User: A phenylalanine on a helix, flanked by charged and greasy neighbors, marks this site on a stress-response A/B barrel domain-containing protein from Bacteroidota. What does a 78-residue minibinder need there?

Target: MKRVIFLMLIALILSTTVQGQESKEEIQYYRVLAIKFKFGKADEGINRGMNLFKQALTDIGRENMVFQSESGPYDLLVFDPVSKDSPFQDDFRGDHFKAMIEIMGSEEALMKEIQEWSELVESQEIYYYKRIG

Starting binder: SKMEEELKLLWALARNYFPTDVMEEIEKVMTPEEQIAAFKELLKVLKEGDPKKINAVLKGVSRYKKKKNPDFTSIYLQ

Structure prediction before any mutation:
């Protein structure tokens, strides 16, 4: 009886400790792309980007958050979830590139579309954020 | 020229993976031949699809920008 009660107390303490560690949820990190298009080019740039970059991401079963600005210095903000440990060890970029080739029909067609899209862009910044709320 | 056209295509590709200030710094510190070589390596690893190789290319260039943004350093130590 006393040994069983002691073991139950140890298990309770261990469960509380493990629960405390489990309640320390991993903080979600994001790679944030902030895009400004050239004057008068935002609608075209966003539409072409959604039809290629976003569609390819959807085709490989990945999600991100895409926000079009109503105000501020950027036209588009793109939040890609990334690992805390290595934001550059994302495993999707190769699959994403191949999916973009599939959408365009060939590597040559993809490179041409990327070049045309790039000519619409004024600036593009990459930031890293962690979620705190 | 053929080199100029090749660099233009590769530049447009690379711009989708690096911020504008990094791309501007690459232009300042690398010759056209060096830029073509670096961007061809990026294209090669993208086509291979190996995440470790892709991330190594991106990290190498981003370390140059990292000297300007010290908060980025802690994420890089992975």

Model: The structures here are models, so every effect on binding is a prediction rather than a measurement. The binder's first helix lies against target Met111, Ile114 and Gln115, its third covers target Phe97, and its fourth reaches target Phe88 and Arg93.

User: The first round puts arginine in place of Lys8 and threonine in place of Lys47. What happens?

Model: Lys8 grazes target Gln115, while Lys47 rests on target Phe97 and forms a salt bridge with Glu107. The pair is strongly disfavored by the calculation, and no reliable complex emerges. Threonine lacks lysine's reach and charge, a plausible cause, though neither mutation is isolated.

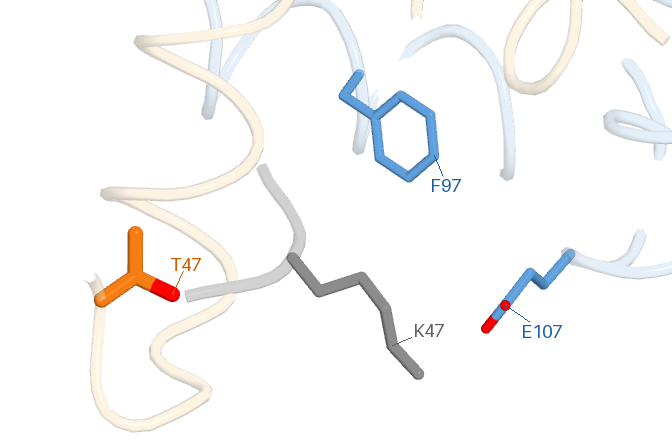
Threonine in place of Lys47, overlaid on the earlier pose near target Phe97 and Glu107, with the old side chain gray, the new orange and the target blue. Only one of the repeated predictions is pictured each time, with dashes for its possible hydrogen bonds; the text goes by what most predictions agree on, which may be fewer bonds.

User: What about proline in place of Ile54 and methionine in place of Leu58?

Model: Both original residues lean on target Arg93. This is a poorer predicted binder. The pose shifts, with Pro54 brushing target Gln89 and Met58 meeting Phe88, Gln89 and Phe92. Proline may distort the binder's fourth helix.

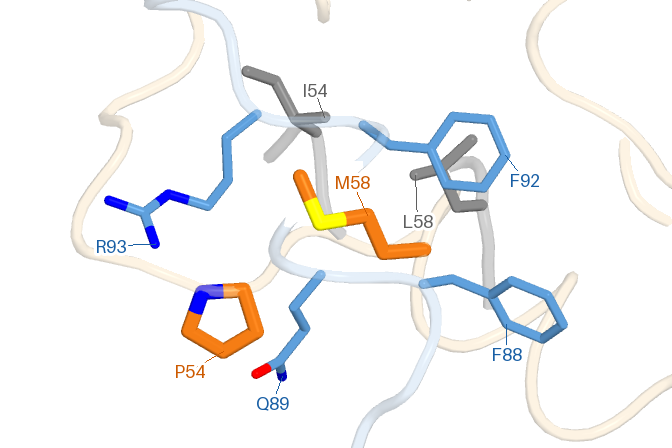
Proline in place of Ile54 and methionine in place of Leu58 near target Phe88, Gln89, Phe92 and Arg93, with the old binder overlaid on the new pose.

User: And aspartate in place of Leu58, with proline in place of Tyr76?

Model: Leu58 contacts target Arg93, and Tyr76 target Phe88. The variant underperforms badly in silico. The binder moves, Asp58 lands against Phe88, and Pro76 has no lasting contact. A charge against an aromatic ring and a proline in a helix could both be costly.

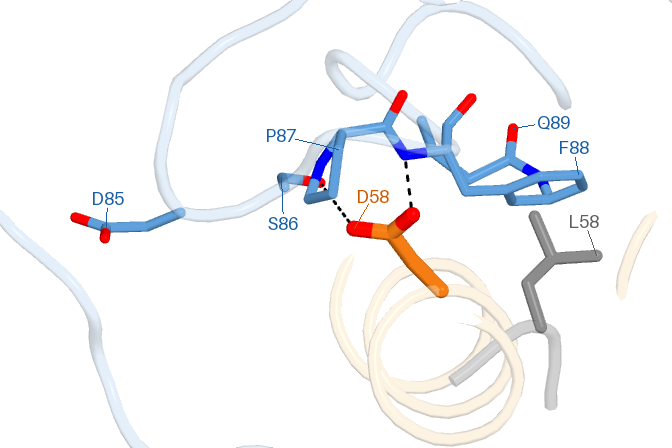
Aspartate in place of Leu58 near target Phe88 and Gln89, with the old binder overlaid on the new pose.

User: How about phenylalanine in place of Leu13 and aspartate in place of Asn55?

Model: Leu13 touches target Met111, and Asn55 hydrogen-bonds to the target backbone at Phe88 and Asp90. Predicted binding is essentially unchanged, so the start remains the working design. Phe13 adds contact with target Phe97, while Asp55 loses those hydrogen bonds and sits by the similarly charged Asp90. The effects may cancel.

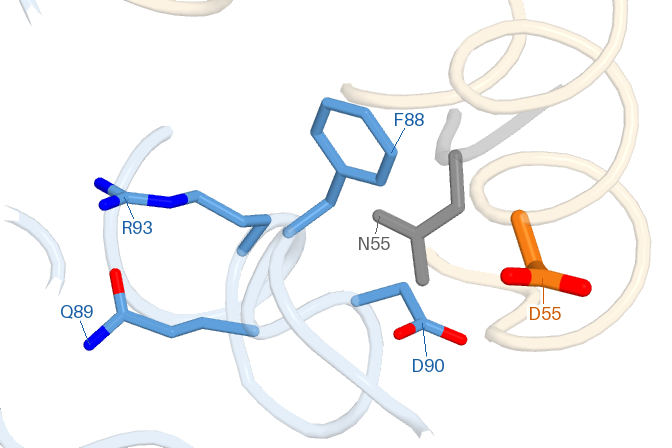
Aspartate in place of Asn55, with target Phe88, Gln89, Asp90 and Arg93.

User: What comes of glutamate in place of both Pro19 and Asp21?

Model: Pro19, in a loop, lies against target Glu125 and Ile126, and Asp21 sits near Glu125's negative charge. The pair is predicted to strengthen binding and enters the working design. Glu21 has no persistent contact, perhaps easing repulsion. However, Glu19 keeps proline's contacts while bringing its own charge near Glu125, so the contacts do not fully explain the gain.

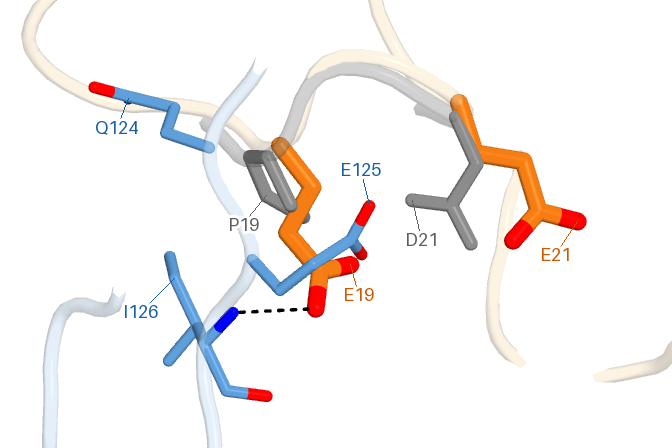
Glutamate in place of Pro19 and Asp21, with target Gln124, Glu125 and Ile126.

User: Next, methionine in place of Leu58 and phenylalanine in place of Tyr76?

Model: Leu58 still rests on target Arg93, while Tyr76 now has no stable target partner. The calculation favors this pair, and both are carried forward. Met58 stays on Arg93 and Phe76 makes no lasting contact, leaving the reason unclear. Methionine's acceptance here suggests that proline was the trouble in the second round.

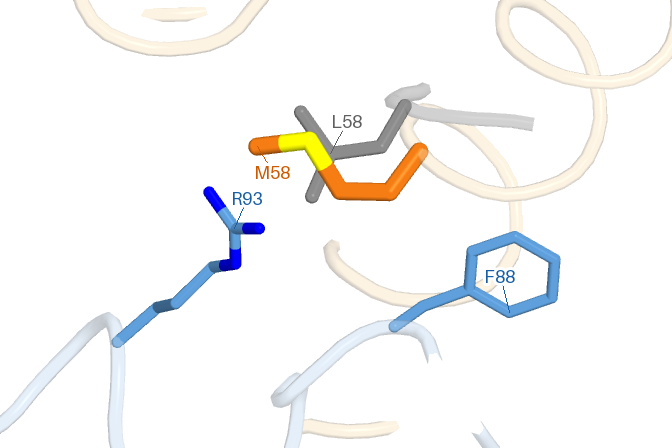
Methionine in place of Leu58, with target Phe88 and Arg93.

User: And phenylalanine in place of Trp11, with tryptophan in place of Met58?

Model: Trp11 skims target Ser118, and Met58 contacts target Arg93. The result is a better predicted binder, which becomes the working design. Phe11 has no steady partner, but Trp58 spans target Phe88 and Arg93. Its broad ring plausibly suits both an aromatic neighbor and arginine's flat, charged group, although Phe11 may also contribute.

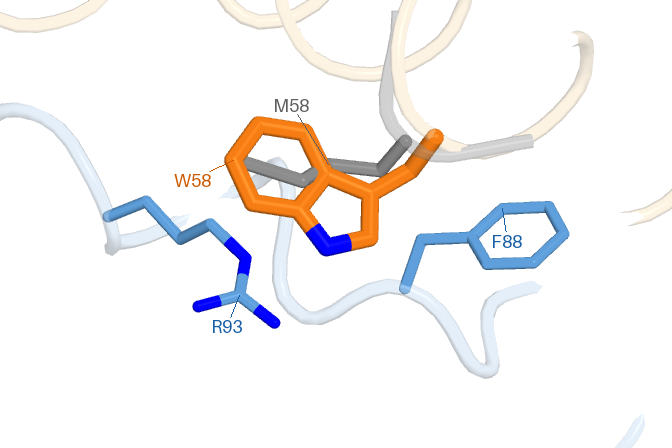
Tryptophan in place of Met58, with target Phe88 and Arg93.

User: What about serine in place of Ala12 and phenylalanine in place of Leu43?

Model: Ala12 nestles against target Ile114 and Gln115, and Leu43 against target Phe97. The predicted loss is large, with no trustworthy placement of the binder. Serine may bury a polar group, or phenylalanine may crowd Phe97.

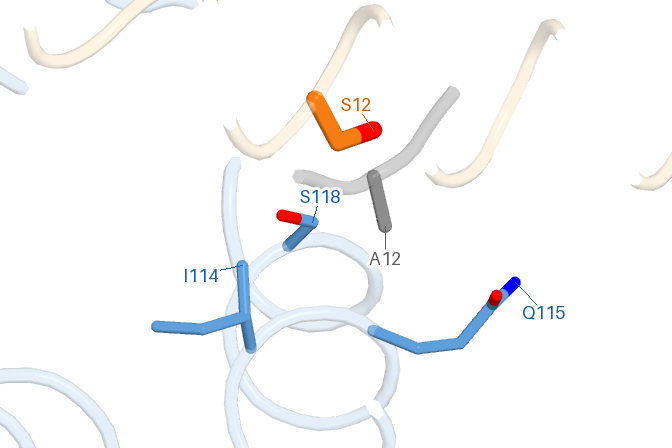
Serine in place of Ala12, with target Ile114, Gln115 and Ser118.

User: Phenylalanine in place of Leu46 and methionine in place of Lys59?

Model: Leu46 meets target Phe97, and Lys59 lies along target Phe88. These mutations are predicted to weaken binding greatly. The pose is too uncertain to read contacts from, but a rigid ring may not fit where leucine does.

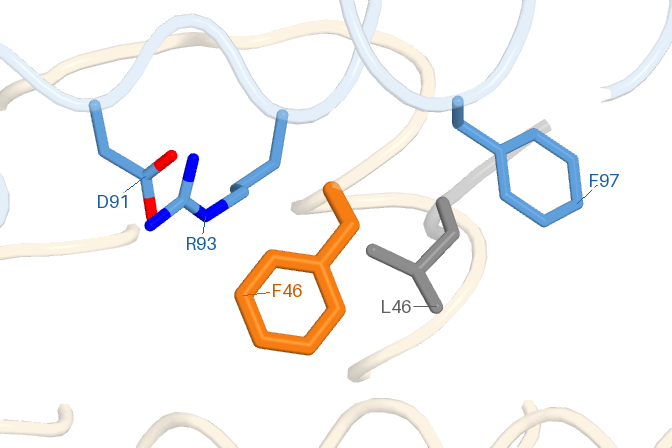
Phenylalanine in place of Leu46, with target Asp91, Arg93 and Phe97.

User: How does methionine in place of Asn16 fare with alanine in place of Lys47?

Model: Asn16 touches target Phe53, and Lys47 joins target Phe97 and Glu107. This is a much poorer predicted binder. Met16 adds contact with target Ile114 and a backbone hydrogen bond to target Arg31. Ala47 keeps Phe97 but loses the salt bridge, and binder Arg15 loses some hydrogen bonds. Those losses probably outweigh the additions.

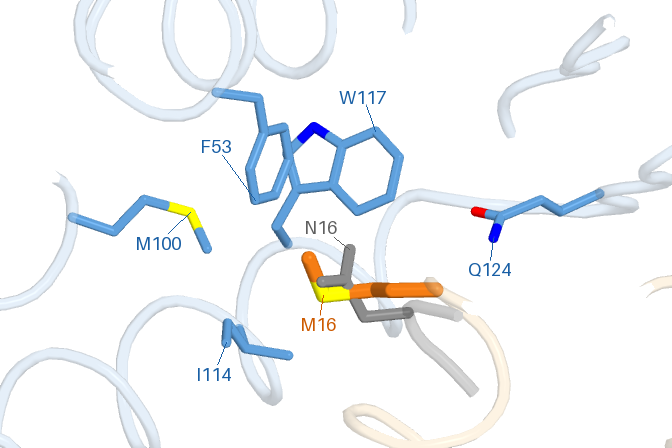
Methionine in place of Asn16, with target Phe53, Met100, Ile114 and Trp117.

User: And valine in place of Leu43, with methionine in place of Ile54?

Model: Leu43 sits on target Phe97, and Ile54 on target Asp90 and Arg93. The calculation heavily disfavors the pair. Val43 still reaches Phe97, but Met54 only grazes Arg93, the pose shifts, and binder Arg15 loses part of its network. Side-chain shape seems to matter even among hydrophobic residues.

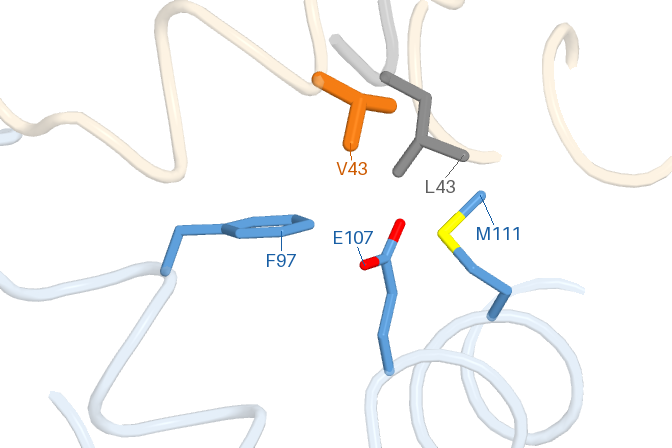
Valine in place of Leu43, with target Phe97, Glu107 and Met111.

User: What of serine in place of Phe18 and asparagine in place of Pro51?

Model: Phe18's backbone hydrogen-bonds to target Gln124, and Pro51 brushes target Asp90 and Asp91. In silico the variant underperforms severely, without a dependable pose. Neither original side chain makes much target contact, so they may instead support the binder's own fold.

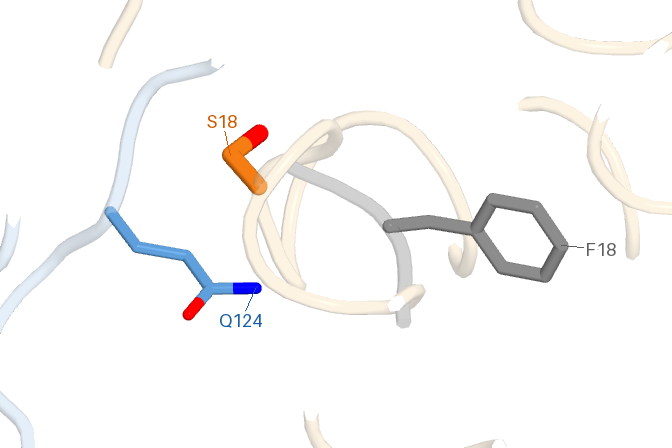
Serine in place of Phe18, overlaid on the earlier pose near target Gln124.

User: Methionine in place of Leu46 and threonine in place of Gly49?

Model: Leu46 contacts target Phe97, while Gly49, in a loop, lightly meets target Gly94. A large predicted loss follows, and the binder's position is unresolved. The loop may need glycine's flexibility, or Phe97 may prefer leucine's shape.

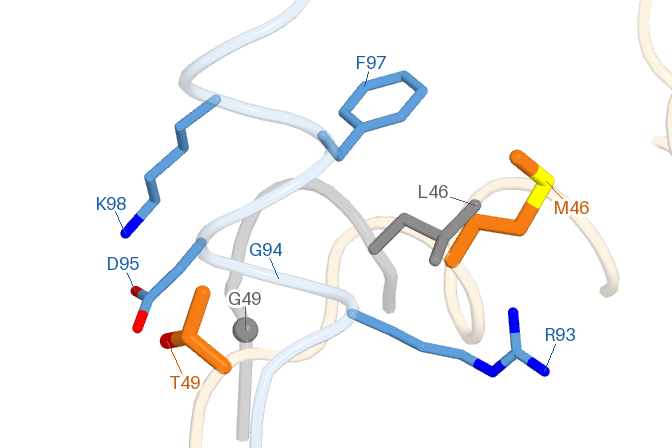
Methionine in place of Leu46 and threonine in place of Gly49, overlaid on the earlier pose near target Gly94 and Phe97.

User: What happens with arginine in place of Leu43 and glycine in place of Ser62?

Model: Leu43 rests against target Phe97, and Ser62 against target Phe88. Binding is predicted to weaken. Arg43 trades Phe97 for target Met111 and a salt bridge with Glu107, while Gly62 hardly reaches Phe88. The new bridge apparently cannot offset the lost packing or glycine's tendency to loosen helices.

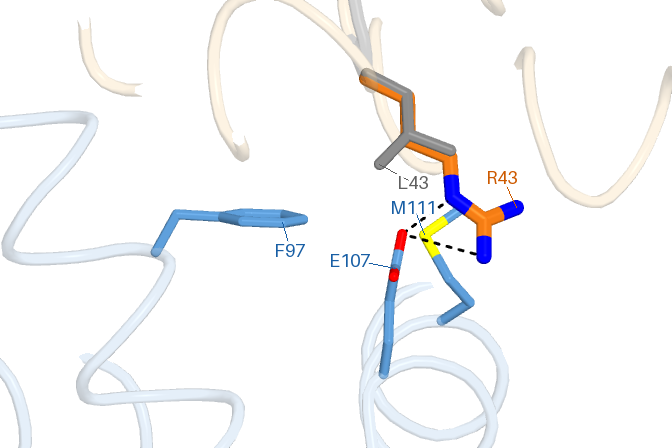
Arginine in place of Leu43, with target Phe97, Glu107 and Met111.

User: And glutamate in place of Leu9, with alanine in place of Leu43?

Model: Leu9 covers target Met111 and Gln115, and Leu43 target Phe97. This pair is strongly disfavored by the calculation. Glu9 retains only Met111, Ala43 scarcely reaches Phe97, and binder Trp58 leaves target Phe88. Reduced hydrophobic cover is a likely reason.

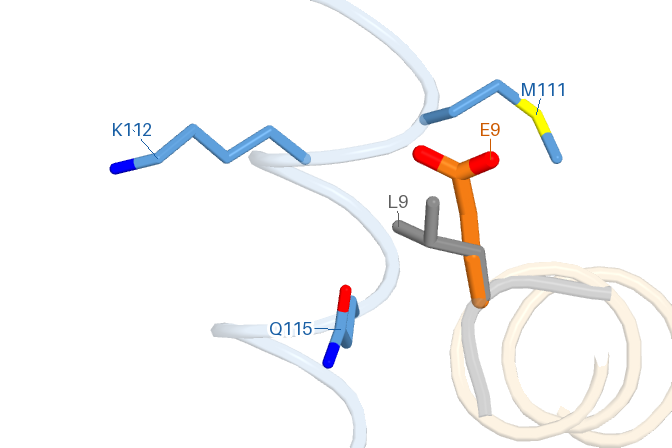
Glutamate in place of Leu9, with target Met111, Lys112 and Gln115.

User: How about isoleucine in place of Ala12 and glutamine in place of Ser62?

Model: Ala12 faces target Ile114 and Gln115, and Ser62 target Phe88. The outcome is a far poorer predicted binder. Both replacements keep those partners, but the binder shifts, its Leu13 leaves target Phe97, and its Arg15 loses hydrogen bonds. The larger side chains may act as wedges.

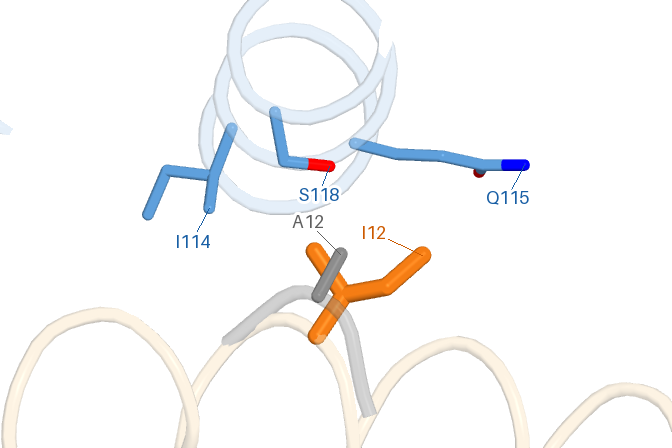
Isoleucine in place of Ala12, with target Ile114, Gln115 and Ser118.

User: And glutamine in place of Arg15, with valine in place of Ile54?

Model: Arg15 hydrogen-bonds to the target's Ser118 side chain and its backbone at Ser118, Val121 and Glu122. Ile54 touches target Asp90 and Arg93. The predicted loss is large. Gln15 keeps only a backbone hydrogen bond to target Gln124, and Val54 just skims Arg93. Glutamine probably lacks the reach and donor groups to replace arginine, though the smaller valine may share the blame.

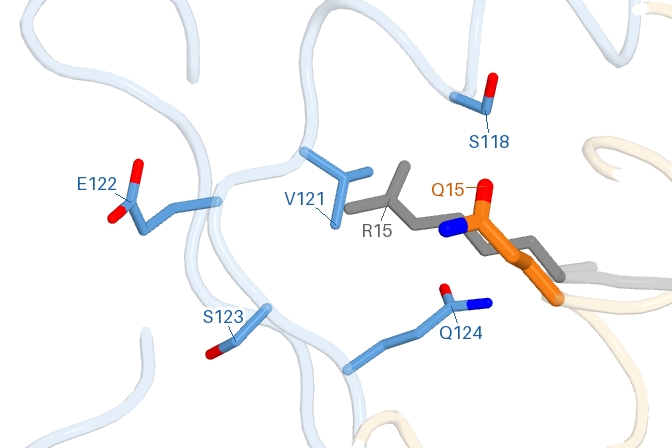
Glutamine in place of Arg15, with target Ser118, Val121, Glu122 and Gln124.

User: Which design comes out best, and what does this target want?

Model: The working design from round seven far outperforms the start in silico. It carries phenylalanine in place of Trp11 and Tyr76, glutamate in place of Pro19 and Asp21, and tryptophan in place of Leu58.

Its sequence: SKMEEELKLLFALARNYFETEVMEEIEKVMTPEEQIAAFKELLKVLKEGDPKKINAVWKGVSRYKKKKNPDFTSIFLQ

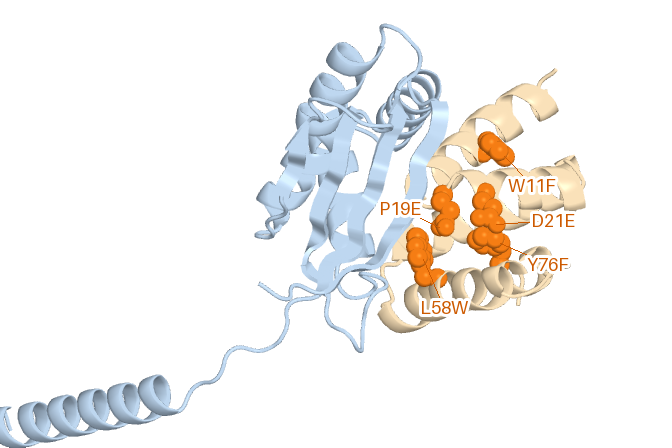
The final complex, with the target pale blue, the binder pale orange and side chains that differ from the start as orange spheres.

Because the mutations come in pairs, preferences at single positions are inferences. On the binder's first helix, the predictions favor hydrophobic residues at 9 and 13 against target Met111, a small alanine at 12 against target Ile114, and arginine at 15 to bond with the target backbone. Nearby, binder Phe18 and Thr20 hydrogen-bond to target Gln124.

Around target Phe97, they favor binder leucines at 43 and 46, with lysine at 47 also reaching target Glu107. On the fourth helix, they favor isoleucine at 54 against target Arg93 and tryptophan at 58 spanning Arg93 and Phe88.

They argue against adding prolines to helices, putting charges in place of interface leucines, resizing the binder residues at 12, 43, 46 and 54, or shortening its Arg15 and Lys47.